The target is a DUF6979 family protein from Edwardsiella, or possibly one domain of it. Its binding site spans helices and neighbouring loops, mixing hydrophobic patches with acidic and basic side chains.

Target sequence: MGLYAKAALIAYDSLCSYSIEPLAAWQSAMEEVTENVSVQRKGCPRVTFLALVYGGYLKGIASHPYLWRVGVLHDRAIDGAKYLLENVECDAKKLGDYLGYNDKQGSYDILLMLMRSDILVYPSE

We start from this 67-residue helical minibinder: SEEIERIYEEAKARVRFLREILLRLLDDDDDDDDDDDDAYRFVSRQYKEASRYLIIVNRYRELQQNQ

Predicted structure:
Amino acid sequence: MGLYAKAALIAYDSLCSYSIEPLAAWQSAMEEVTENVSVQRKGCPRVTFLALVYGGYLKGIASHPYLWRVGVLHDRAIDGAKYLLENVECDAKKLGDYLGYNDKQGSYDILLMLMRSDILVYPSE
Amino acid sequence: SEEIERIYEEAKARVRFLREILLRLLDDDDDDDDDDDDAYRFVSRQYKEASRYLIIVNRYRELQQNQ
């Protein structure tokens, strides 16, 4: 299991167990999976996870207004999640072909792990 | 009580303040400056502590409101 996929599962469990800030859940999860601060700080996996949390794409977690500027990484995370929800047999190759970029820092691992774990859902009304 | 509501609002404001600082530290270039890592570690710890405190205060506040 990739380091960022493991962190996403830990952070998700924290959000289900406590009323904790999503960023705090992500930071604590990254601290648990690595001692390397540079890795803990990587933006692509962080933005991917947080986009799903605030967007309401995680089972049992209510959507929230996004508190900072939406960018390309945020948009790509949501686009990937929607694609996986419509293509349940998708692998990393198909996801990369659809999104049109090479995953450099584990965002595909997060998306695929959450889908395979039945955590990824469309936002509720 | 009025004091519990004031403490709750202060705790929320501290979390918001620290989150903003932390996000700026996280949005910097991939610079390996040691001072930057020390600032990140300090702010990150303060943010986590403030987040935990807010959870505790909110639980206490909710219990008071349930009479």
């Amino acid at each position: 299991m990739g380091l960022y996929a493991k962190a996403a599962l830990i952070a998700y469990d924290s959000l289900c167990s406590y009323s904790i800030e999503p960023l705090a859940a992500w930071q604590s999860a990254m601290e648990e999976v690595t001692e390397n601060v540079s890795v803990q700080r990587k933006g692509c996996p962080r933005v991917t996870f947080l986009a799903l949390v605030y967007g309401g794409y995680l089972k049992g977690i209510a959507s929230h207004p996004y508190l900072w500027r939406v960018g390309v990484l945020h948009d790509r995370a949501i686009d990937g999640a929607k694609y996986l929800l419509e293509n349940v047999e998708c692998d990393a190759k198909k996801l990369g072909d659809y999104l049109g970029y090479n995953d450099k820092q584990g965002s595909y691992d997060i998306l695929l792990m959450l889908m395979r774990s039945d955590i990824l859902v469309y936002p509720s009304e | 009580s009025e004091e519990i509501e004031r403490i709750y609002e202060e705790a929320k404001a501290r979390v918001r303040f620290l989150r903003e600082i932390l996000l700026r530290l996280l949005d910097d270039d991939d610079d390996d400056d040691d001072d930057d890592d020390d600032a990140y570690r300090f702010v990150s710890r303060q943010y986590k502590e403030a987040s935990r405190y807010l959870i505790i205060v909110n639980r206490y506040r909710e219990l008071q409101q349930n009479q």

All structures and binding effects here are computed and still await experimental testing. Each mutant is compared with the parent, the best design so far. Replacements always refer to the binder.

## Mutant 1: S51K

We begin in helix 2 with S51K, where the serine grazes target E21 and A24. This is expected to reduce affinity, and we keep the parent. The mutant cannot be placed reliably on the target, perhaps because lysine is too long for this spot.

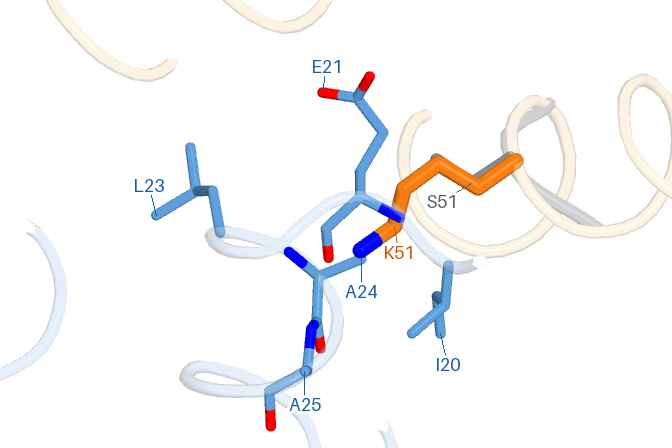
S51K is overlaid on the parent's pose near target I20, E21 and A24, with the old side chain gray, the new one orange and target residues blue. Here and below, any dashes link polar atoms that lie close in one sampled model; the text counts only contacts that most of the models share.

## Mutant 2: D28Q/R52F

Binder D28 brushes target R41, while R52 has no lasting contact. Replacing both is expected to enhance affinity greatly, giving us a new parent. Neither new side chain holds the target steadily, so direct contacts don't explain the gain. Elsewhere, binder R19 now packs against target E21, and binder Y47 hydrogen-bonds to the backbone of target A24.

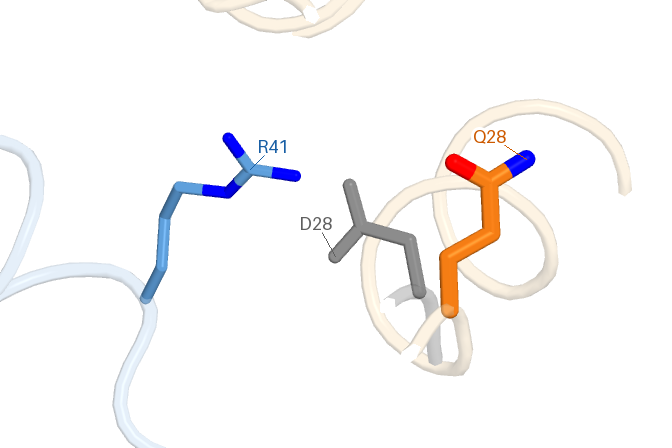
D28Q is shown beside target R41.

## Mutant 3: K48R

Binder K48 forms a salt bridge with target E31. With arginine, expected affinity is essentially unchanged, and the parent stays. The bridge survives and packing against target S28 is added, suggesting that either positive residue serves.

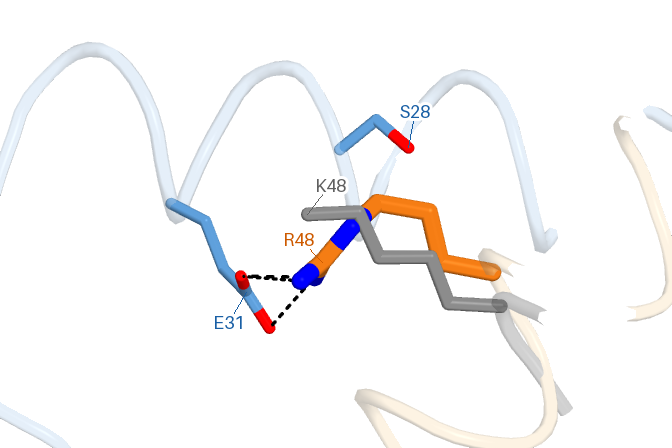
K48R is shown with target S28 and E31.

## Mutant 4: L26M

In helix 1, L26 rests against target R41 and R46. Methionine here is expected to reduce affinity, so we leave it behind. It keeps target R46 and reaches Q27, but loses R41. Branched leucine may fit better against the hydrocarbon stems of those arginines.

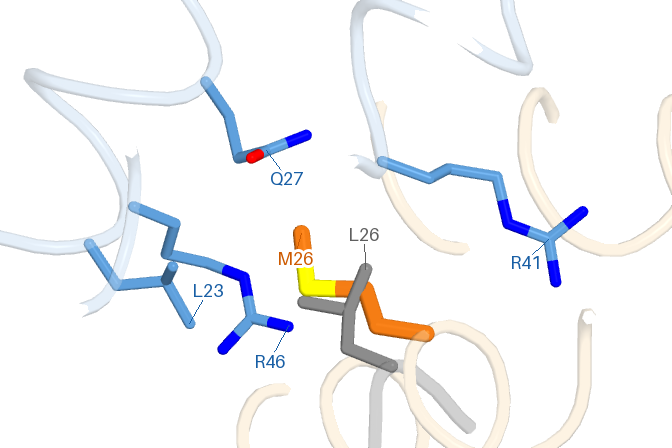
L26M is shown among target L23, Q27, R41 and R46.

## Mutant 5: V15A/D27R/D30E/K48P

Binder V15 skims target E21, D27 and D30 have no stable partners, and K48 pairs with target E31. Together, the replacements are expected to reduce affinity sharply, and the parent stands. No reliable binding arrangement emerges. Proline removes the positive charge and may disrupt helix 2, although we cannot separate its effect from the others.

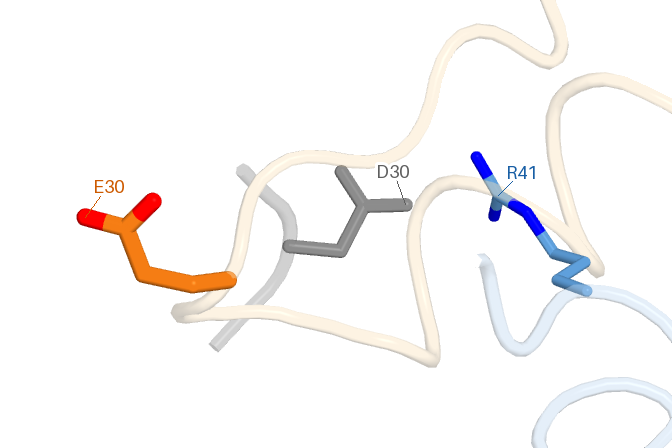
D30E is overlaid on the parent's pose near target R41.

## Mutant 6: L23M/D36S/D37V/K48R

Binder L23 sits against target L23 and W68. Binder D36 grazes target R41, D37 forms a salt bridge with it, and K48 pairs with target E31. We expect this combination to enhance affinity, and it becomes the parent.

Binder M23 and R48 keep their predecessors' partners, S36 hydrogen-bonds to target R41, and binder V37 packs against the target's own V37. Trading a salt bridge for hydrophobic contact may help, but no replacement earns individual credit, and K48R alone was neutral.

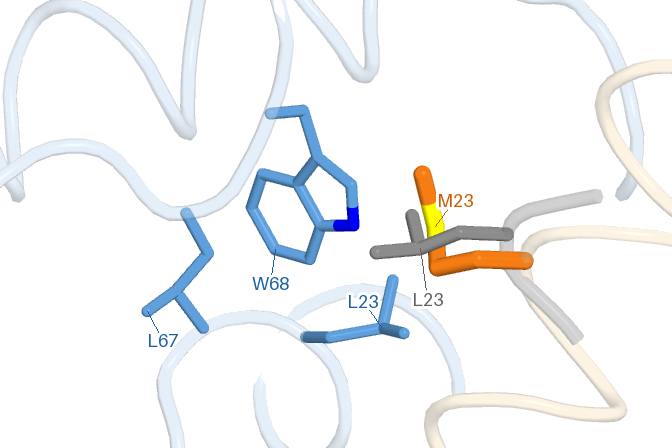
L23M is shown with target L23, L67 and W68.

## Mutant 7: R41K

The binder's R41 leans on target V37. Lysine leaves expected affinity about where it was, so we retain arginine. The contact persists, probably because both side chains offer a hydrocarbon stem.

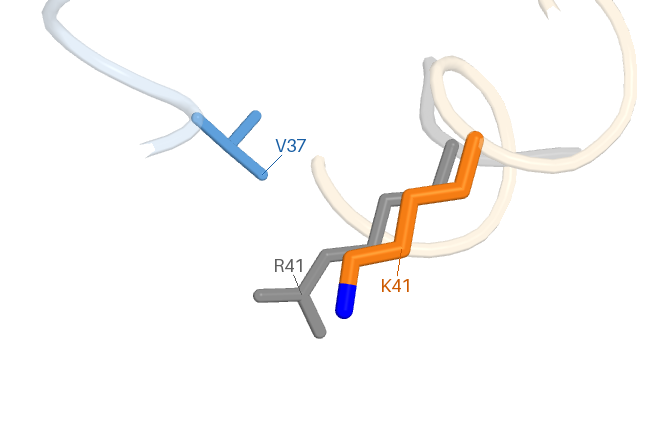
Binder R41K is shown beside target V37.

## Mutant 8: L26F/Q28L/D29E/Y40E

Binder L26 lies against target R41 and R46, while Q28 and D29 just reach that R41. Binder Y40 hydrogen-bonds to target Q27 and covers V37, Q40 and R41. The expected result is a large reduction in affinity, and we discard the mutant. Its position on the target is uncertain. Losing the ring at 40 or crowding position 26 could be responsible.

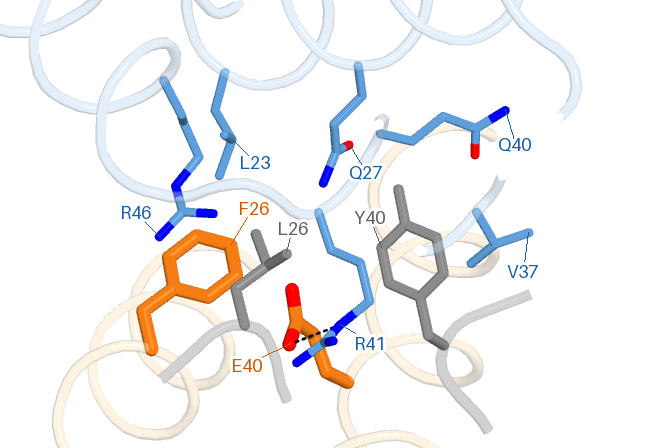
L26F and Y40E are shown with target Q27, V37, Q40, R41 and R46.

## Mutant 9: R19K/M23L/L25V/S51V

Binder R19 forms a salt bridge with target E21 and also lies against L23, L67 and W68. Binder M23 contacts target L23 and W68, while L25 and S51 brush target R41 and A24, respectively. Affinity is expected to fall steeply, so the parent remains.

Binder K19 keeps the bridge and W68 and hydrogen-bonds to target Y54, but loses the other packing. Leucine preserves the contacts at 23, V25 makes a backbone hydrogen bond to target R41, and V51 meets target E21 and A24. Arginine's broader coverage may matter, though this mutant cannot isolate it.

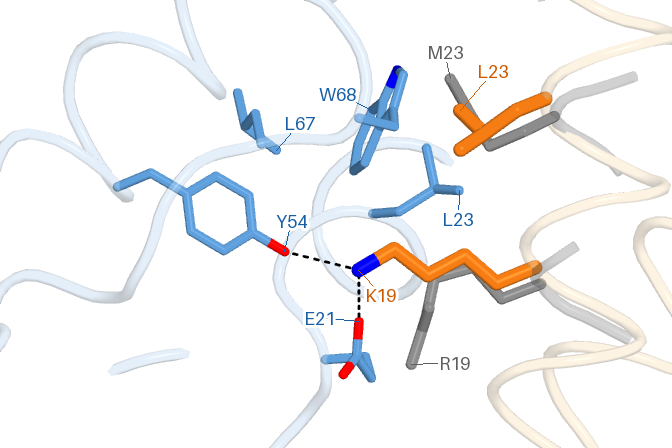
R19K and M23L are shown with target E21, L23, Y54, L67 and W68.

## Mutant 10: R16Y/M23Y/D32Q/S36W

Binder R16 has no regular partner, and M23 contacts target L23 and W68. Loop residue D32 hydrogen-bonds to target S38 and forms a salt bridge with target R41, which also hydrogen-bonds to binder S36. This set is expected to reduce affinity substantially and is dropped.

Binder Y16 hardly reaches the target, Y23 keeps the same neighbours, Q32 trades the bridge for a hydrogen bond, and W36 only packs against target R41. Binder R19 loses target W68, and Y47 loses its hydrogen bond to target E21. The bulky rings may be displacing their neighbours.

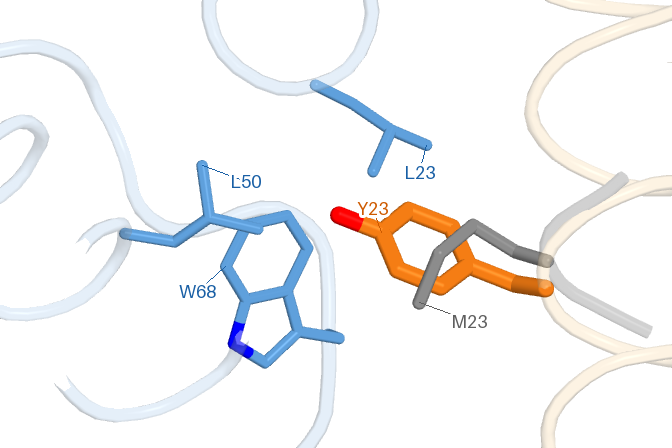
M23Y is shown with target L23, L50 and W68.

## Mutant 11: S36N/R41K

Binder S36 hydrogen-bonds to target R41, and binder R41 touches target V37. We expect little change in affinity from this pair, and keep the parent. Asparagine preserves the hydrogen bond, while binder K41 and V37 largely let go of target V37. That patch seems to tolerate some loosening.

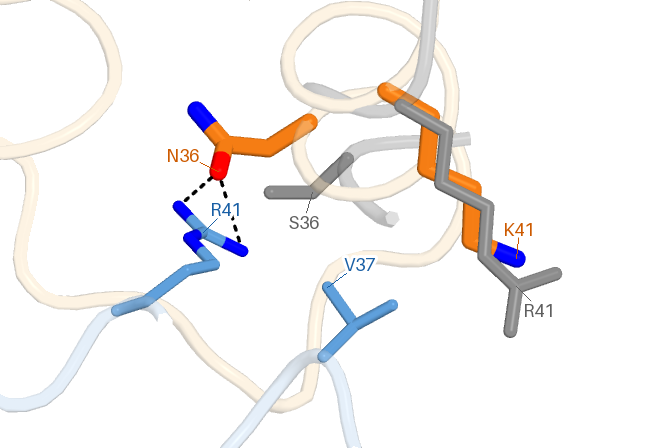
S36N and R41K are shown with target V37 and R41.

## Mutant 12: Y40F

Binder Y40 hydrogen-bonds to target Q27 and packs against V37, Q40 and R41. Removing its hydroxyl is expected to leave affinity much the same, and tyrosine stays. Phenylalanine loses the hydrogen bond but keeps the packing, so the ring probably does most of the work.

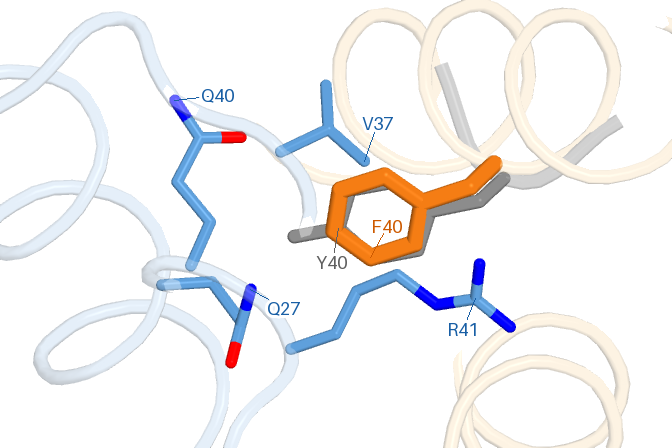
Y40F is shown with target Q27, V37, Q40 and R41.

## Mutant 13: R19F/F52W

Binder R19 links target E21 with the hydrophobic patch around W68, whereas F52 has no persistent contact. Here the expectation is reduced affinity, so neither replacement is kept. F19 still meets target L23 and W68, and W52 reaches target Y18 and I20. However, the salt bridge disappears, as do binder Y47's hydrogen bonds to target E21 and A24. The added packing apparently fails to compensate.

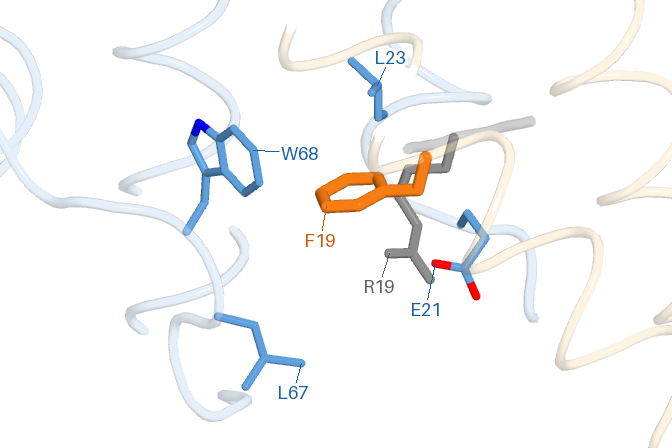
R19F is shown with target E21, L23, L67 and W68.

## Mutant 14: V37I

Binder V37 faces target V37. Enlarging it to isoleucine has no appreciable effect on expected affinity, and we stay with valine. The packing remains, although binder S36 loses its hydrogen bond to target R41. The extra carbon seems to offer no net benefit.

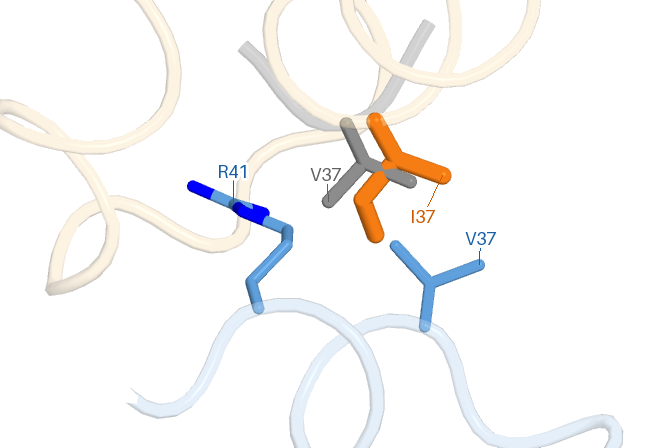
Binder V37I is shown with target V37 and R41.

## Mutant 15: S51A

Binder S51 makes only glancing contact with target A24. Alanine is expected to enhance affinity, and we carry it forward. It packs against target I20, while binder R48 gains target Q27 and binder S44 loses a hydrogen bond to target E31. A small, nonpolar, helix-favoring residue probably suits this close approach, consistent with the poorer predictions for the lysine and valine mutants.

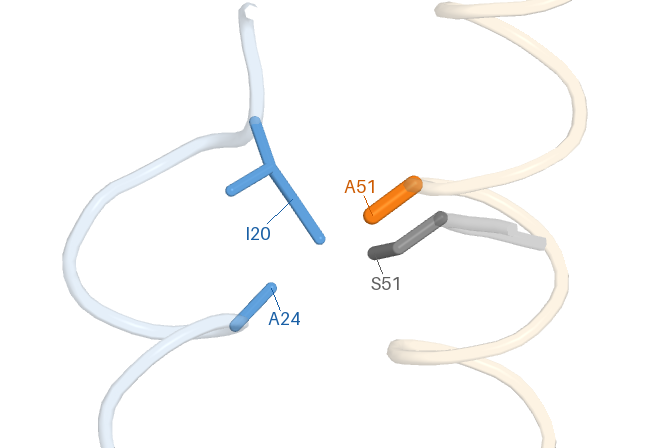
S51A is shown with target I20 and A24.

## Mutant 16: D29G/S44N

Loop residue D29 has no steady partner, and binder S44 scarcely reaches target Q27. Changing both is expected to enhance affinity, and this becomes the parent. N44 hydrogen-bonds to target Q27 and E31, G29 brushes target R41, and binder Y40 gains a hydrogen bond to target Q40. Asparagine's longer reach is a plausible cause, though glycine may also help the loop.

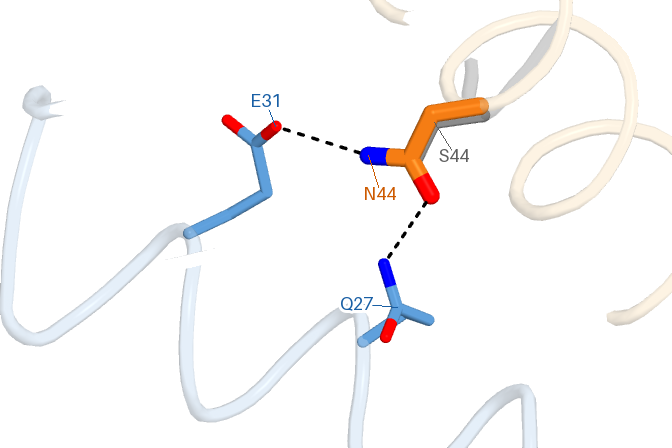
S44N is shown with target Q27 and E31.

## What this target wants

The best design is mutant 16, carrying L23M/D28Q/D29G/D36S/D37V/S44N/K48R/S51A/R52F. It has a confidently modelled interface and is expected to bind much more strongly than the starting design.

Final sequence: SEEIERIYEEAKARVRFLREILMRLLDQGDDDDDDSVDAYRFVNRQYREAAFYLIIVNRYRELQQNQ

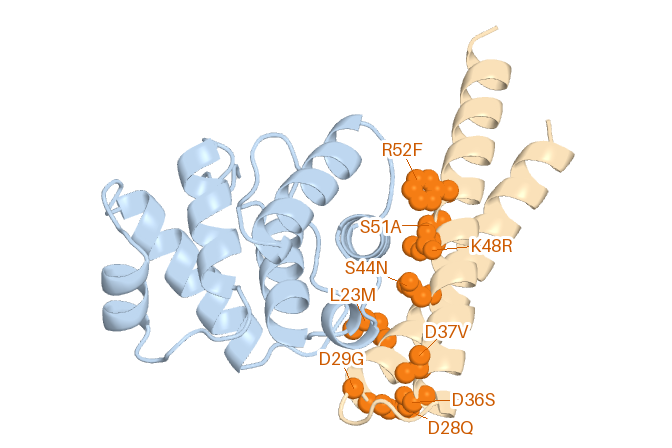
The final complex shows the target in pale blue, the binder in pale orange and the side chains changed from the start as orange spheres.

On helix 1, the predictions favor arginine at 19, pairing with target E21 while lying against L67 and W68. They also favor a nonaromatic hydrophobic residue at 23, against target L23 and W68, and leucine at 26, against target R41 and R46.

On helix 2, they favor a small polar residue at 36, valine or isoleucine at 37, an aromatic ring at 40, asparagine at 44 for target Q27 and E31, and a positive side chain at 48. Binder Y47, never varied, contacts target E21, L23 and A24. Alanine at 51 joins F52 and I55 around target I20.

The predictions argue against lysine at 51 and methionine at 26. More tentatively, since these appeared only in combinations, they discourage replacing R19, bulky rings at 23, 26 or 36, glutamate at 40 and proline within helix 2.